# Substitutions in a nanobody designed against the protease Prp

The target is the ribosomal processing cysteine protease Prp from Eubacteriales: MTIIQIENDPGHYKLVAIGHAGRAEGEDGNLVCAAVSALTQTLVQFCRDRSSRIAQYNDRIGDADIYIRACTIRPDPEISGAFALVETGLRMVEKSNPGRIQIVGGESMHTE

The starting binder is a nanobody (VHH): EVQLVESGGGLVQAGGSLRLSCVASGIDISNDLMAWYRQPPGNERDWVATIYGSIIDYADSVKGRFTVSRDNAKNTLYLQMNSLEPEDTATYYCWDFNYFIWGQGTLVTVSS

The two are predicted to dock like this:
Amino acid sequence: MTIIQIENDPGHYKLVAIGHAGRAEGEDGNLVCAAVSALTQTLVQFCRDRSSRIAQYNDRIGDADIYIRACTIRPDPEISGAFALVETGLRMVEKSNPGRIQIVGGESMHTE
Amino acid sequence: EVQLVESGGGLVQAGGSLRLSCVASGIDISNDLMAWYRQPPGNERDWVATIYGSIIDYADSVKGRFTVSRDNAKNTLYLQMNSLEPEDTATYYCWDFNYFIWGQGTLVTVSS
């Protein structure tokens, strides 16, 4: 299963996707992993292209994990919109594939 | 100061067991998305296991042999490693996705 955590607060943008989604019976390849990878890696590239205006920026693309953290000095509507778009896509994948990915909430109110 | 400290690594023969600890200070990890990673010598870090509340998942290579647990009273994450194999030789790290911090790592060496 892939566990996904998303934060989209003013100036604080984070996505974590970790673990492998299980294959459905009869599935050729792993379509859920491919969909998650396309959405999350697109977000990483979008933010990398704009990293010069991000005050603190970290990302990783691994075999079983992807994460991105972007902190901006003030709210950034373009980055927030990209996170909202990717979250929408990931929730559609979750709804269509129960038990294969799970978007988790309950992020603490952390200050830097 | 915020830090994670891994311990419990060492030299063990194949088929043996070790329990790793990750003690957090300066933060409360009770409700955080936490993971264990490992870095084999000369290789990239690989995901091992994830815990978020009651949600626990494992990499296929360790499933059935490794167990993650959390002791909230001690602010500590554990990795019980059983039936160790030489391929499990690595530096083991805990990671807090809510604060985006790593520990220093603890070395596990499994001899044949």
């Amino acid at each position: 299963m892939t566990i996904i955590q998303i934060e989209n607060d003013p100036g604080h943008y984070k996505l974590v996707a970790i673990g492998h989604a299980g294959r459905a019976e009869g599935e050729d390849g792993n379509l859920v992993c491919a969909a998650v990878s396309a959405l999350t890696q697109t977000l990483v590239q979008f933010c990398r292209d704009r990293s010069s205006r991000i005050a603190q920026y970290n990302d990783r693309i691994g075999d079983a994990d992807i994460y991105i953290r972007a902190c901006t000095i003030r709210p950034d509507p373009e980055i927030s919109g990209a996170f909202a778009l990717v979250e929408t896509g990931l929730r559609m994948v979750e709804k269509s594939n129960p038990g294969r990915i799970q978007i988790v909430g309950g992020e603490s109110m952390h200050t830097e | 100061e915020v830090q994670l400290v891994e311990s419990g690594g060492g030299l063990v023969q194949a088929g043996g067991s070790l329990r790793l600890s990750c003690v957090a200070s300066g933060i409360d990890i009770s409700n955080d998305l936490m993971a264990w990673y490992r870095q084999p010598p000369g290789n990239e870090r690989d995901w091992v296991a994830t815990i978020y509340g009651s949600i626990i998942d494992y990499a296929d290579s360790v499933k059935g042999r490794f167990t993650v647990s959390r002791d909230n009273a001690k602010n500590t994450l554990y990795l019980q490693m059983n039936s160790l194999e030489p391929e499990d030789t690595a530096t083991y790290y805990c990671w807090d996705f809510n604060y985006f911090i790593w520990g220093q790592g603890t070395l596990v060496t499994v001899s044949s």

The site lies mainly on β-strands of Prp, where hydrophobic and aromatic residues (I3, V16, I18, Y67, V104) mix with polar and charged ones (Q5, K14, N58, R60, D65, R69). Numbering is sequential along each chain and follows no antibody scheme. All structures here are predicted, and all binding outcomes are computed from their interfaces rather than measured.

Each variant is made from, and compared with, the best design so far, called the baseline. The first baseline is the starting nanobody, which cannot be placed on Prp with confidence.

## F100P

Binder F100 lies in CDR3, the third complementarity-determining loop, and has no assignable contacts yet. Replacing it with proline is expected to reduce affinity. The pose stays uncertain, so contacts cannot explain the result, although losing the aromatic ring or constraining the backbone could contribute.

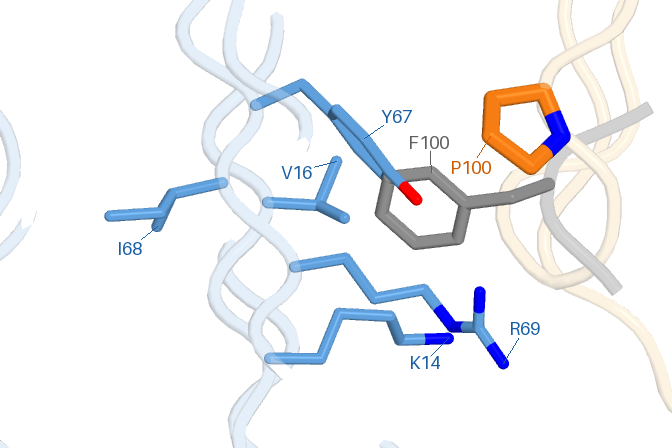
F100P is shown with the old side chain in gray, the new one in orange, and target K14, V16, Y67, I68 and R69 in blue. Throughout, dashed lines are the polar contacts of just the one model drawn; the text follows the consensus of the predictions, so the two can differ.

## Y52F

This substitution removes the hydroxyl from Y52 in CDR2, whose partners are likewise undefined. It is predicted to be harmful. No reliable pose emerges, and the result suggests only that dropping the hydroxyl while keeping the ring is no remedy.

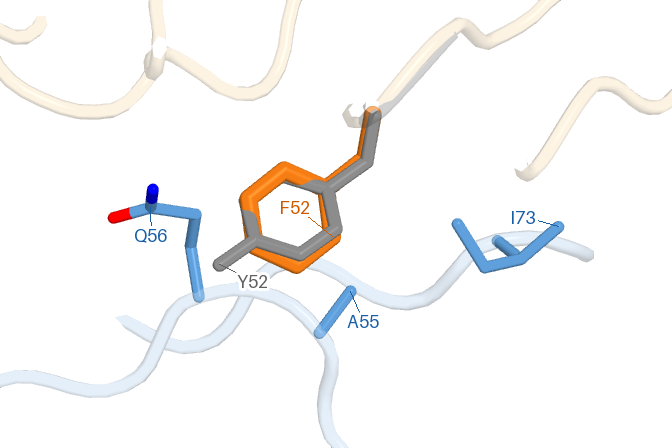
Y52F is shown near target A55, Q56 and I73, with the old binder superimposed on the new pose.

## L33T

In CDR1, L33, also without known contacts, becomes a smaller, more polar threonine. The change is predicted to diminish binding. With neither design reliably placed, no structural reason can be given.

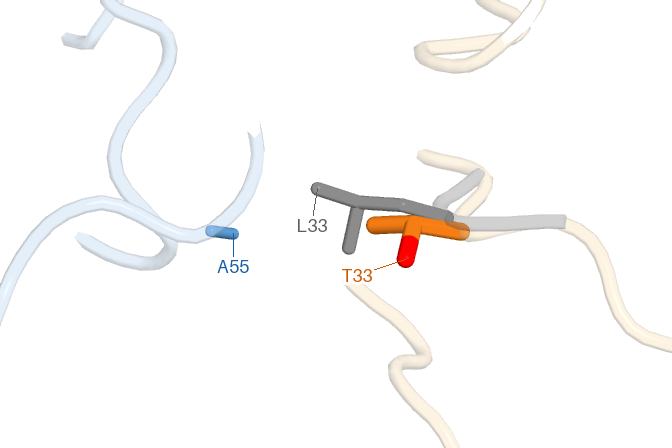
L33T is shown near target A55, with the old binder superimposed on the new pose.

## Y52S

Serine replaces Y52 of the still unplaced starting design, keeping a hydroxyl but no ring. This is expected to enhance affinity greatly, and the variant becomes the baseline. The nanobody now adopts a confident pose in which S52 just grazes target V104. So light a contact suggests that the benefit comes from removing bulk that kept the surfaces apart.

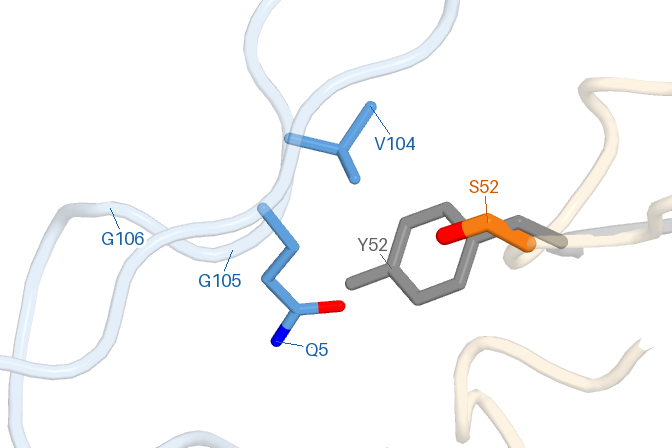
Y52S is shown with target Q5, V104, G105 and G106.

## I56T

I56 in CDR2 has no consistent contact with Prp. Exchanging it for threonine is predicted to be helpful, and the baseline becomes Y52S+I56T. T56 has no consistent partner either, so contacts do not explain the gain. A more polar residue may simply suit this part of the loop.

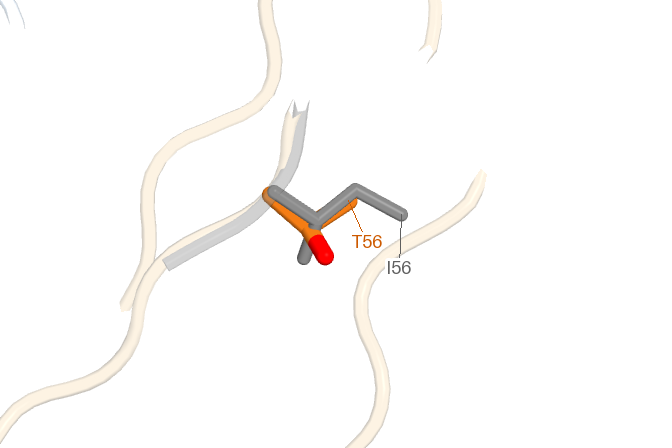
I56T is shown with no target residue near enough to draw.

## L33M

In the baseline, binder L33 rests against target V16. Methionine in its place is predicted to diminish binding sharply. The pose becomes unreliable even though the side chain is still hydrophobic, which suggests that the branched shape of leucine matters.

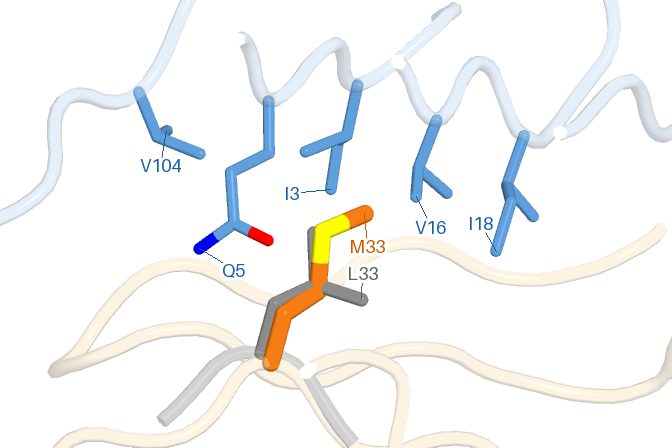
L33M is shown with target I3, Q5, V16, I18 and V104.

## F100S

Binder F100, which now lies against target N58, Y67 and R69, is changed to serine. A large reduction in affinity is expected, and the nanobody can no longer be placed reliably. Serine is probably too small to cover the tyrosine ring and the aliphatic stem of the arginine.

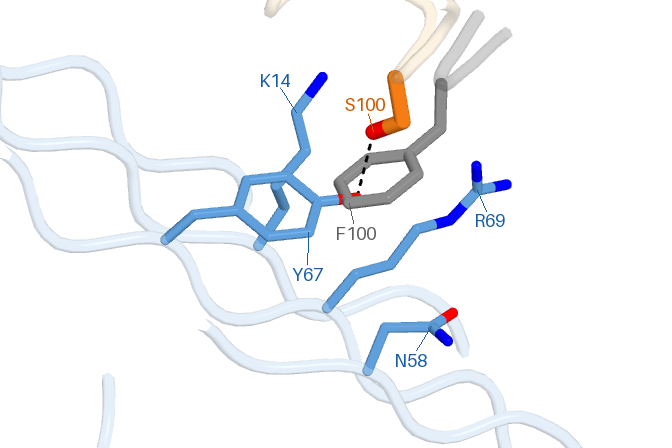
F100S is shown with target K14, N58, Y67 and R69.

## F97L

F97 in CDR3 contacts target Q5, K14, L15 and V16 and makes a backbone hydrogen bond to K14. Leucine here is predicted to be very harmful. No dependable pose remains, so a smaller aliphatic group apparently cannot stand in for the broad ring against these strands.

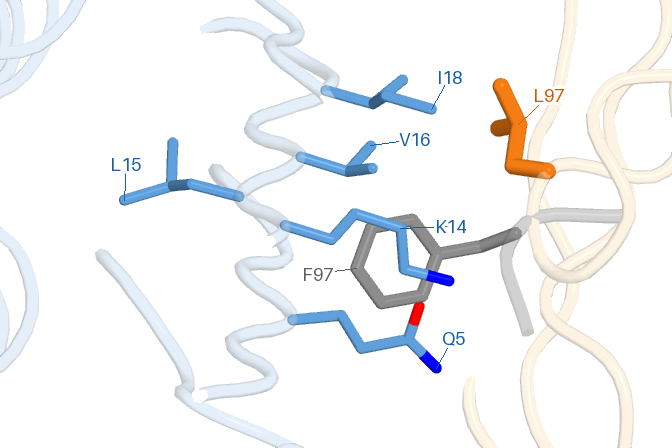
F97L is shown with target Q5, K14, L15, V16 and I18.

## L33D

Aspartate replaces the CDR1 leucine that touches target V16. This is expected to reduce affinity severely, and the placement becomes uncertain. A likely reason is the cost of stripping water from a carboxylate beside a nonpolar valine.

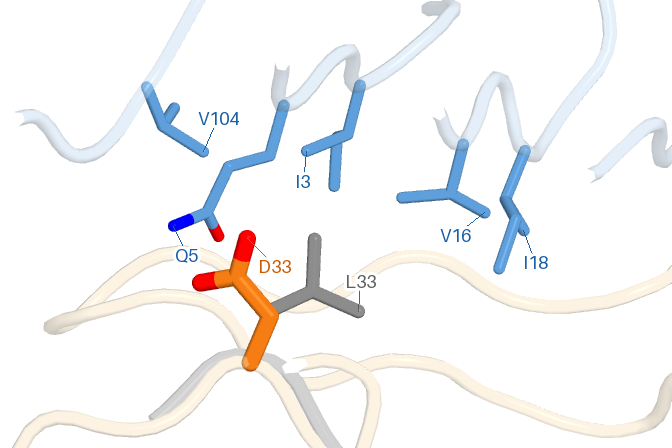
L33D is superimposed on the earlier design's pose, with target I3, Q5, V16, I18 and V104.

## F97Q

Glutamine takes the place of the CDR3 ring that covers target Q5 and K14 to V16. The substitution is predicted to diminish binding greatly and leaves no trustworthy pose. Together with F97L, it points to a need for a large, flat, hydrophobic side chain.

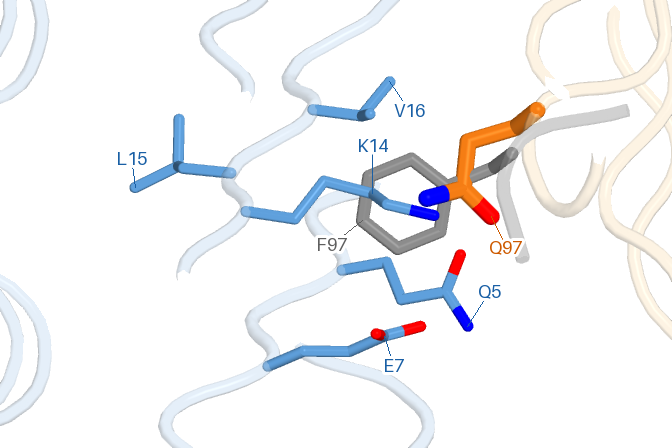
F97Q is shown with target Q5, E7, K14, L15 and V16.

## L33N

Binder L33, the partner of target V16, becomes asparagine, which is similar in size but polar. The prediction is that this is very harmful, with the pose again unresolved. Asparagine is neutral, so charge alone is unlikely to explain L33D. The position seems to need both the shape and the hydrophobicity of leucine.

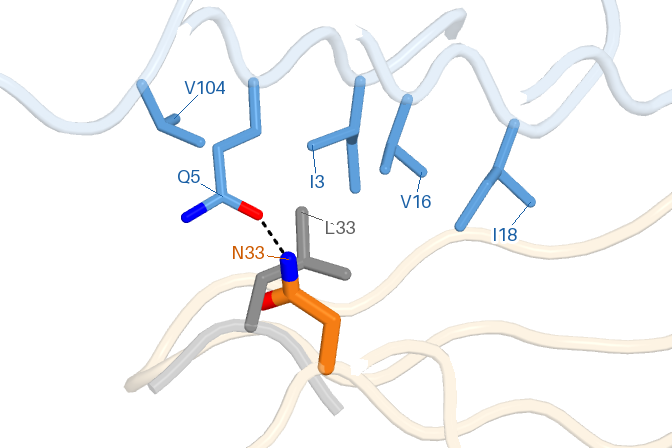
L33N is shown with target I3, Q5, V16, I18 and V104.

## Y99H

Y99 in CDR3 only brushes target K14, M109 and T111. Histidine at this position is expected to reduce affinity markedly, and confidence in the pose is lost. Such faint contacts do not account for the effect. The tyrosine may instead help hold CDR3 in shape.

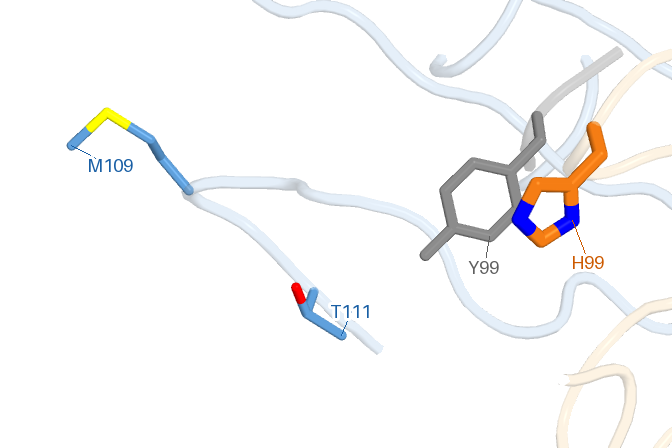
Y99H is shown with target M109 and T111.

## F100T

Threonine replaces the CDR3 phenylalanine that meets target N58, Y67 and R69. Binding is predicted to diminish steeply, and the variant has no well-defined placement. Like serine, threonine presumably offers too little surface to replace the ring.

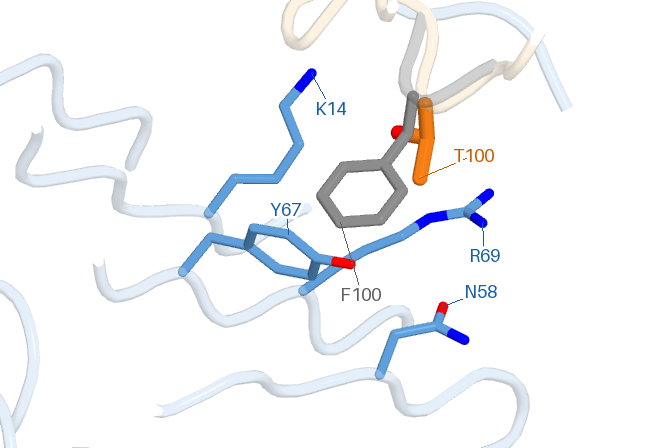
F100T is superimposed on the earlier design's pose, with target K14, N58, Y67 and R69.

## F100W

Tryptophan replaces the same phenylalanine beside target N58, Y67 and R69. It is predicted to boost binding, making Y52S+I56T+F100W the baseline. W100 keeps target Y67 and R69, leaves N58 and reaches K14 and I68, while binder I55 loses touch with target Q102. The larger ring probably covers this patch more fully, consistent with the poorer predictions for proline, serine and threonine.

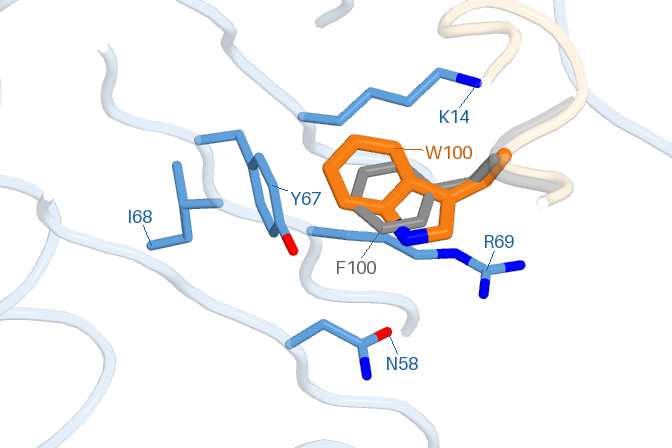
F100W is shown with target K14, N58, Y67, I68 and R69.

## I55L

I55 in CDR2 sits against target M1 and I3. Its isomer leucine is predicted to be harmless but to bring no clear gain, so the baseline keeps isoleucine. L55 touches target Q102 instead, apparently trading one modest interaction for another of similar worth.

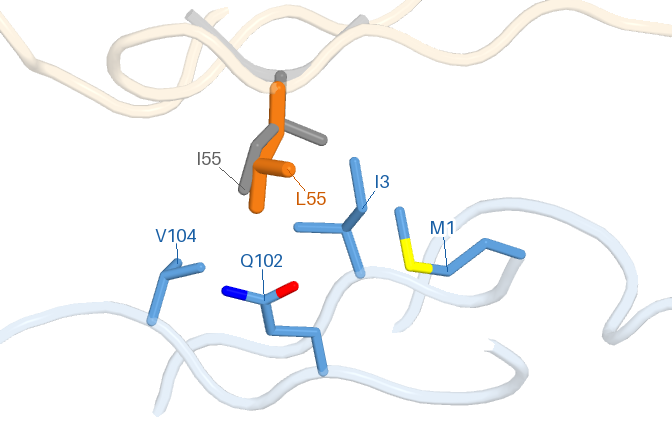
I55L is shown with target M1, I3, Q102 and V104.

## S52I

Binder S52, in light contact with target I3 and V104, is changed to isoleucine. This is expected to reduce affinity. I52 presses more firmly on target V104 and binder W100 gains target N58, but binder N98 loses its hydrogen bond to target Q5. The added bulk may shift the nanobody enough to outweigh the new contacts.

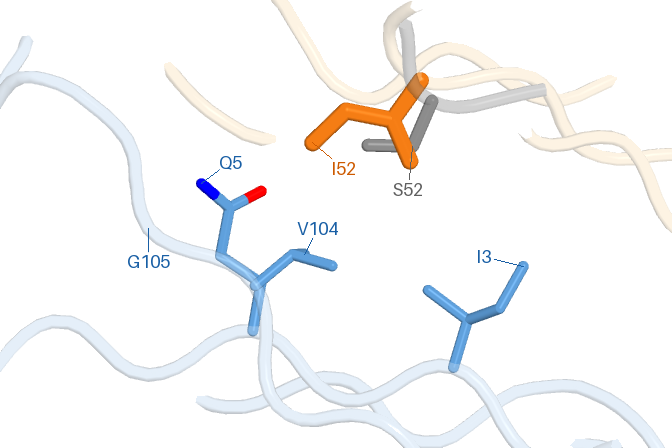
S52I is shown with target I3, Q5, V104 and G105.

## S52N

Asparagine replaces the same serine next to target I3 and V104. The substitution is predicted to be strongly harmful. N52 only skims target Q5 and V104, so it probably adds bulk and a poorly satisfied amide without the nonpolar contact that isoleucine offers.

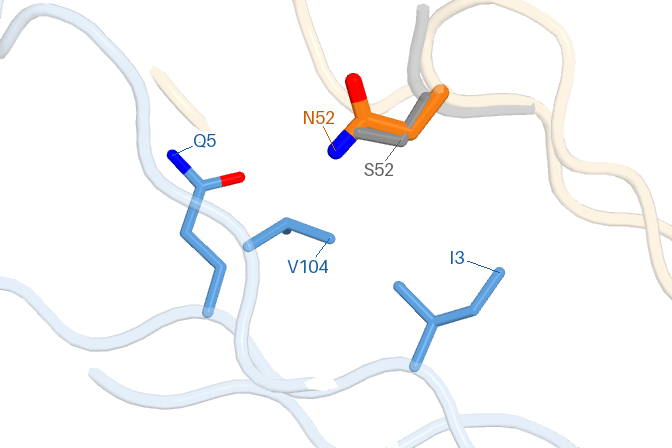
S52N is shown with target I3, Q5 and V104.

## N98K

N98 in CDR3 hydrogen-bonds to target Q5, touches M109 and makes a backbone hydrogen bond to K14. Lysine here is expected to enhance affinity and joins the baseline. K98 keeps only the backbone bond, while binder framework residue Y37 gains contact with target Y67. The local contacts do not explain the improvement, which may reflect a small resettling of the nanobody.

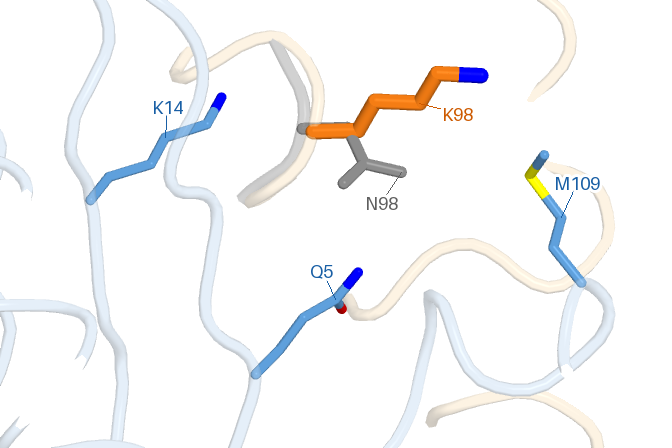
N98K is shown with target Q5, K14 and M109.

## Y52S+I56T+N98K+F100W

The best design overall combines these substitutions, has a confidently modelled interface and is predicted to bind far better than the starting nanobody.

Its sequence is: EVQLVESGGGLVQAGGSLRLSCVASGIDISNDLMAWYRQPPGNERDWVATISGSITDYADSVKGRFTVSRDNAKNTLYLQMNSLEPEDTATYYCWDFKYWIWGQGTLVTVSS

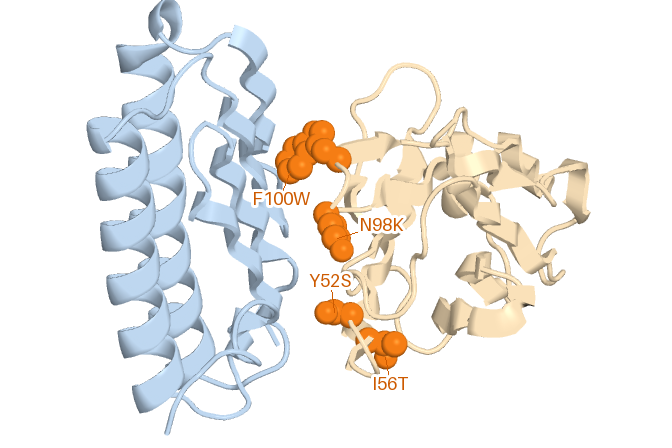
The final complex is shown with Prp in pale blue, the nanobody in pale orange and the side chains that differ from the start as orange spheres.

The predictions favor a binder that lays aromatic CDR3 side chains across the strands of Prp. Phenylalanine at 97 covers target Q5, I6 and K14 to V16, and a large ring at 100, preferably tryptophan, covers target K14 and Y67 to R69. Binder positions 97 and 98 make backbone hydrogen bonds to target K14, with lysine preferred to asparagine at 98. In CDR1, leucine at 33 suits target Q5 and V16.

In CDR2, the predictions favor a small serine at 52, accept isoleucine or leucine at 55 and prefer threonine to isoleucine at 56. Other binder residues extend the modelled interface, although their preferences are untested. Y37 hydrogen-bonds to target D65, R45 makes a backbone hydrogen bond to target R60, and D46 forms a salt bridge with that arginine. W47 and T50 meet target I18, while W95 and W102 meet target V16 and Y67, respectively.

The predictions argue against added bulk at binder position 52, nonaromatic residues at 97 or 100, and histidine in place of Y99. They also disfavor every replacement tried for L33, whether polar, charged or hydrophobic with a different shape.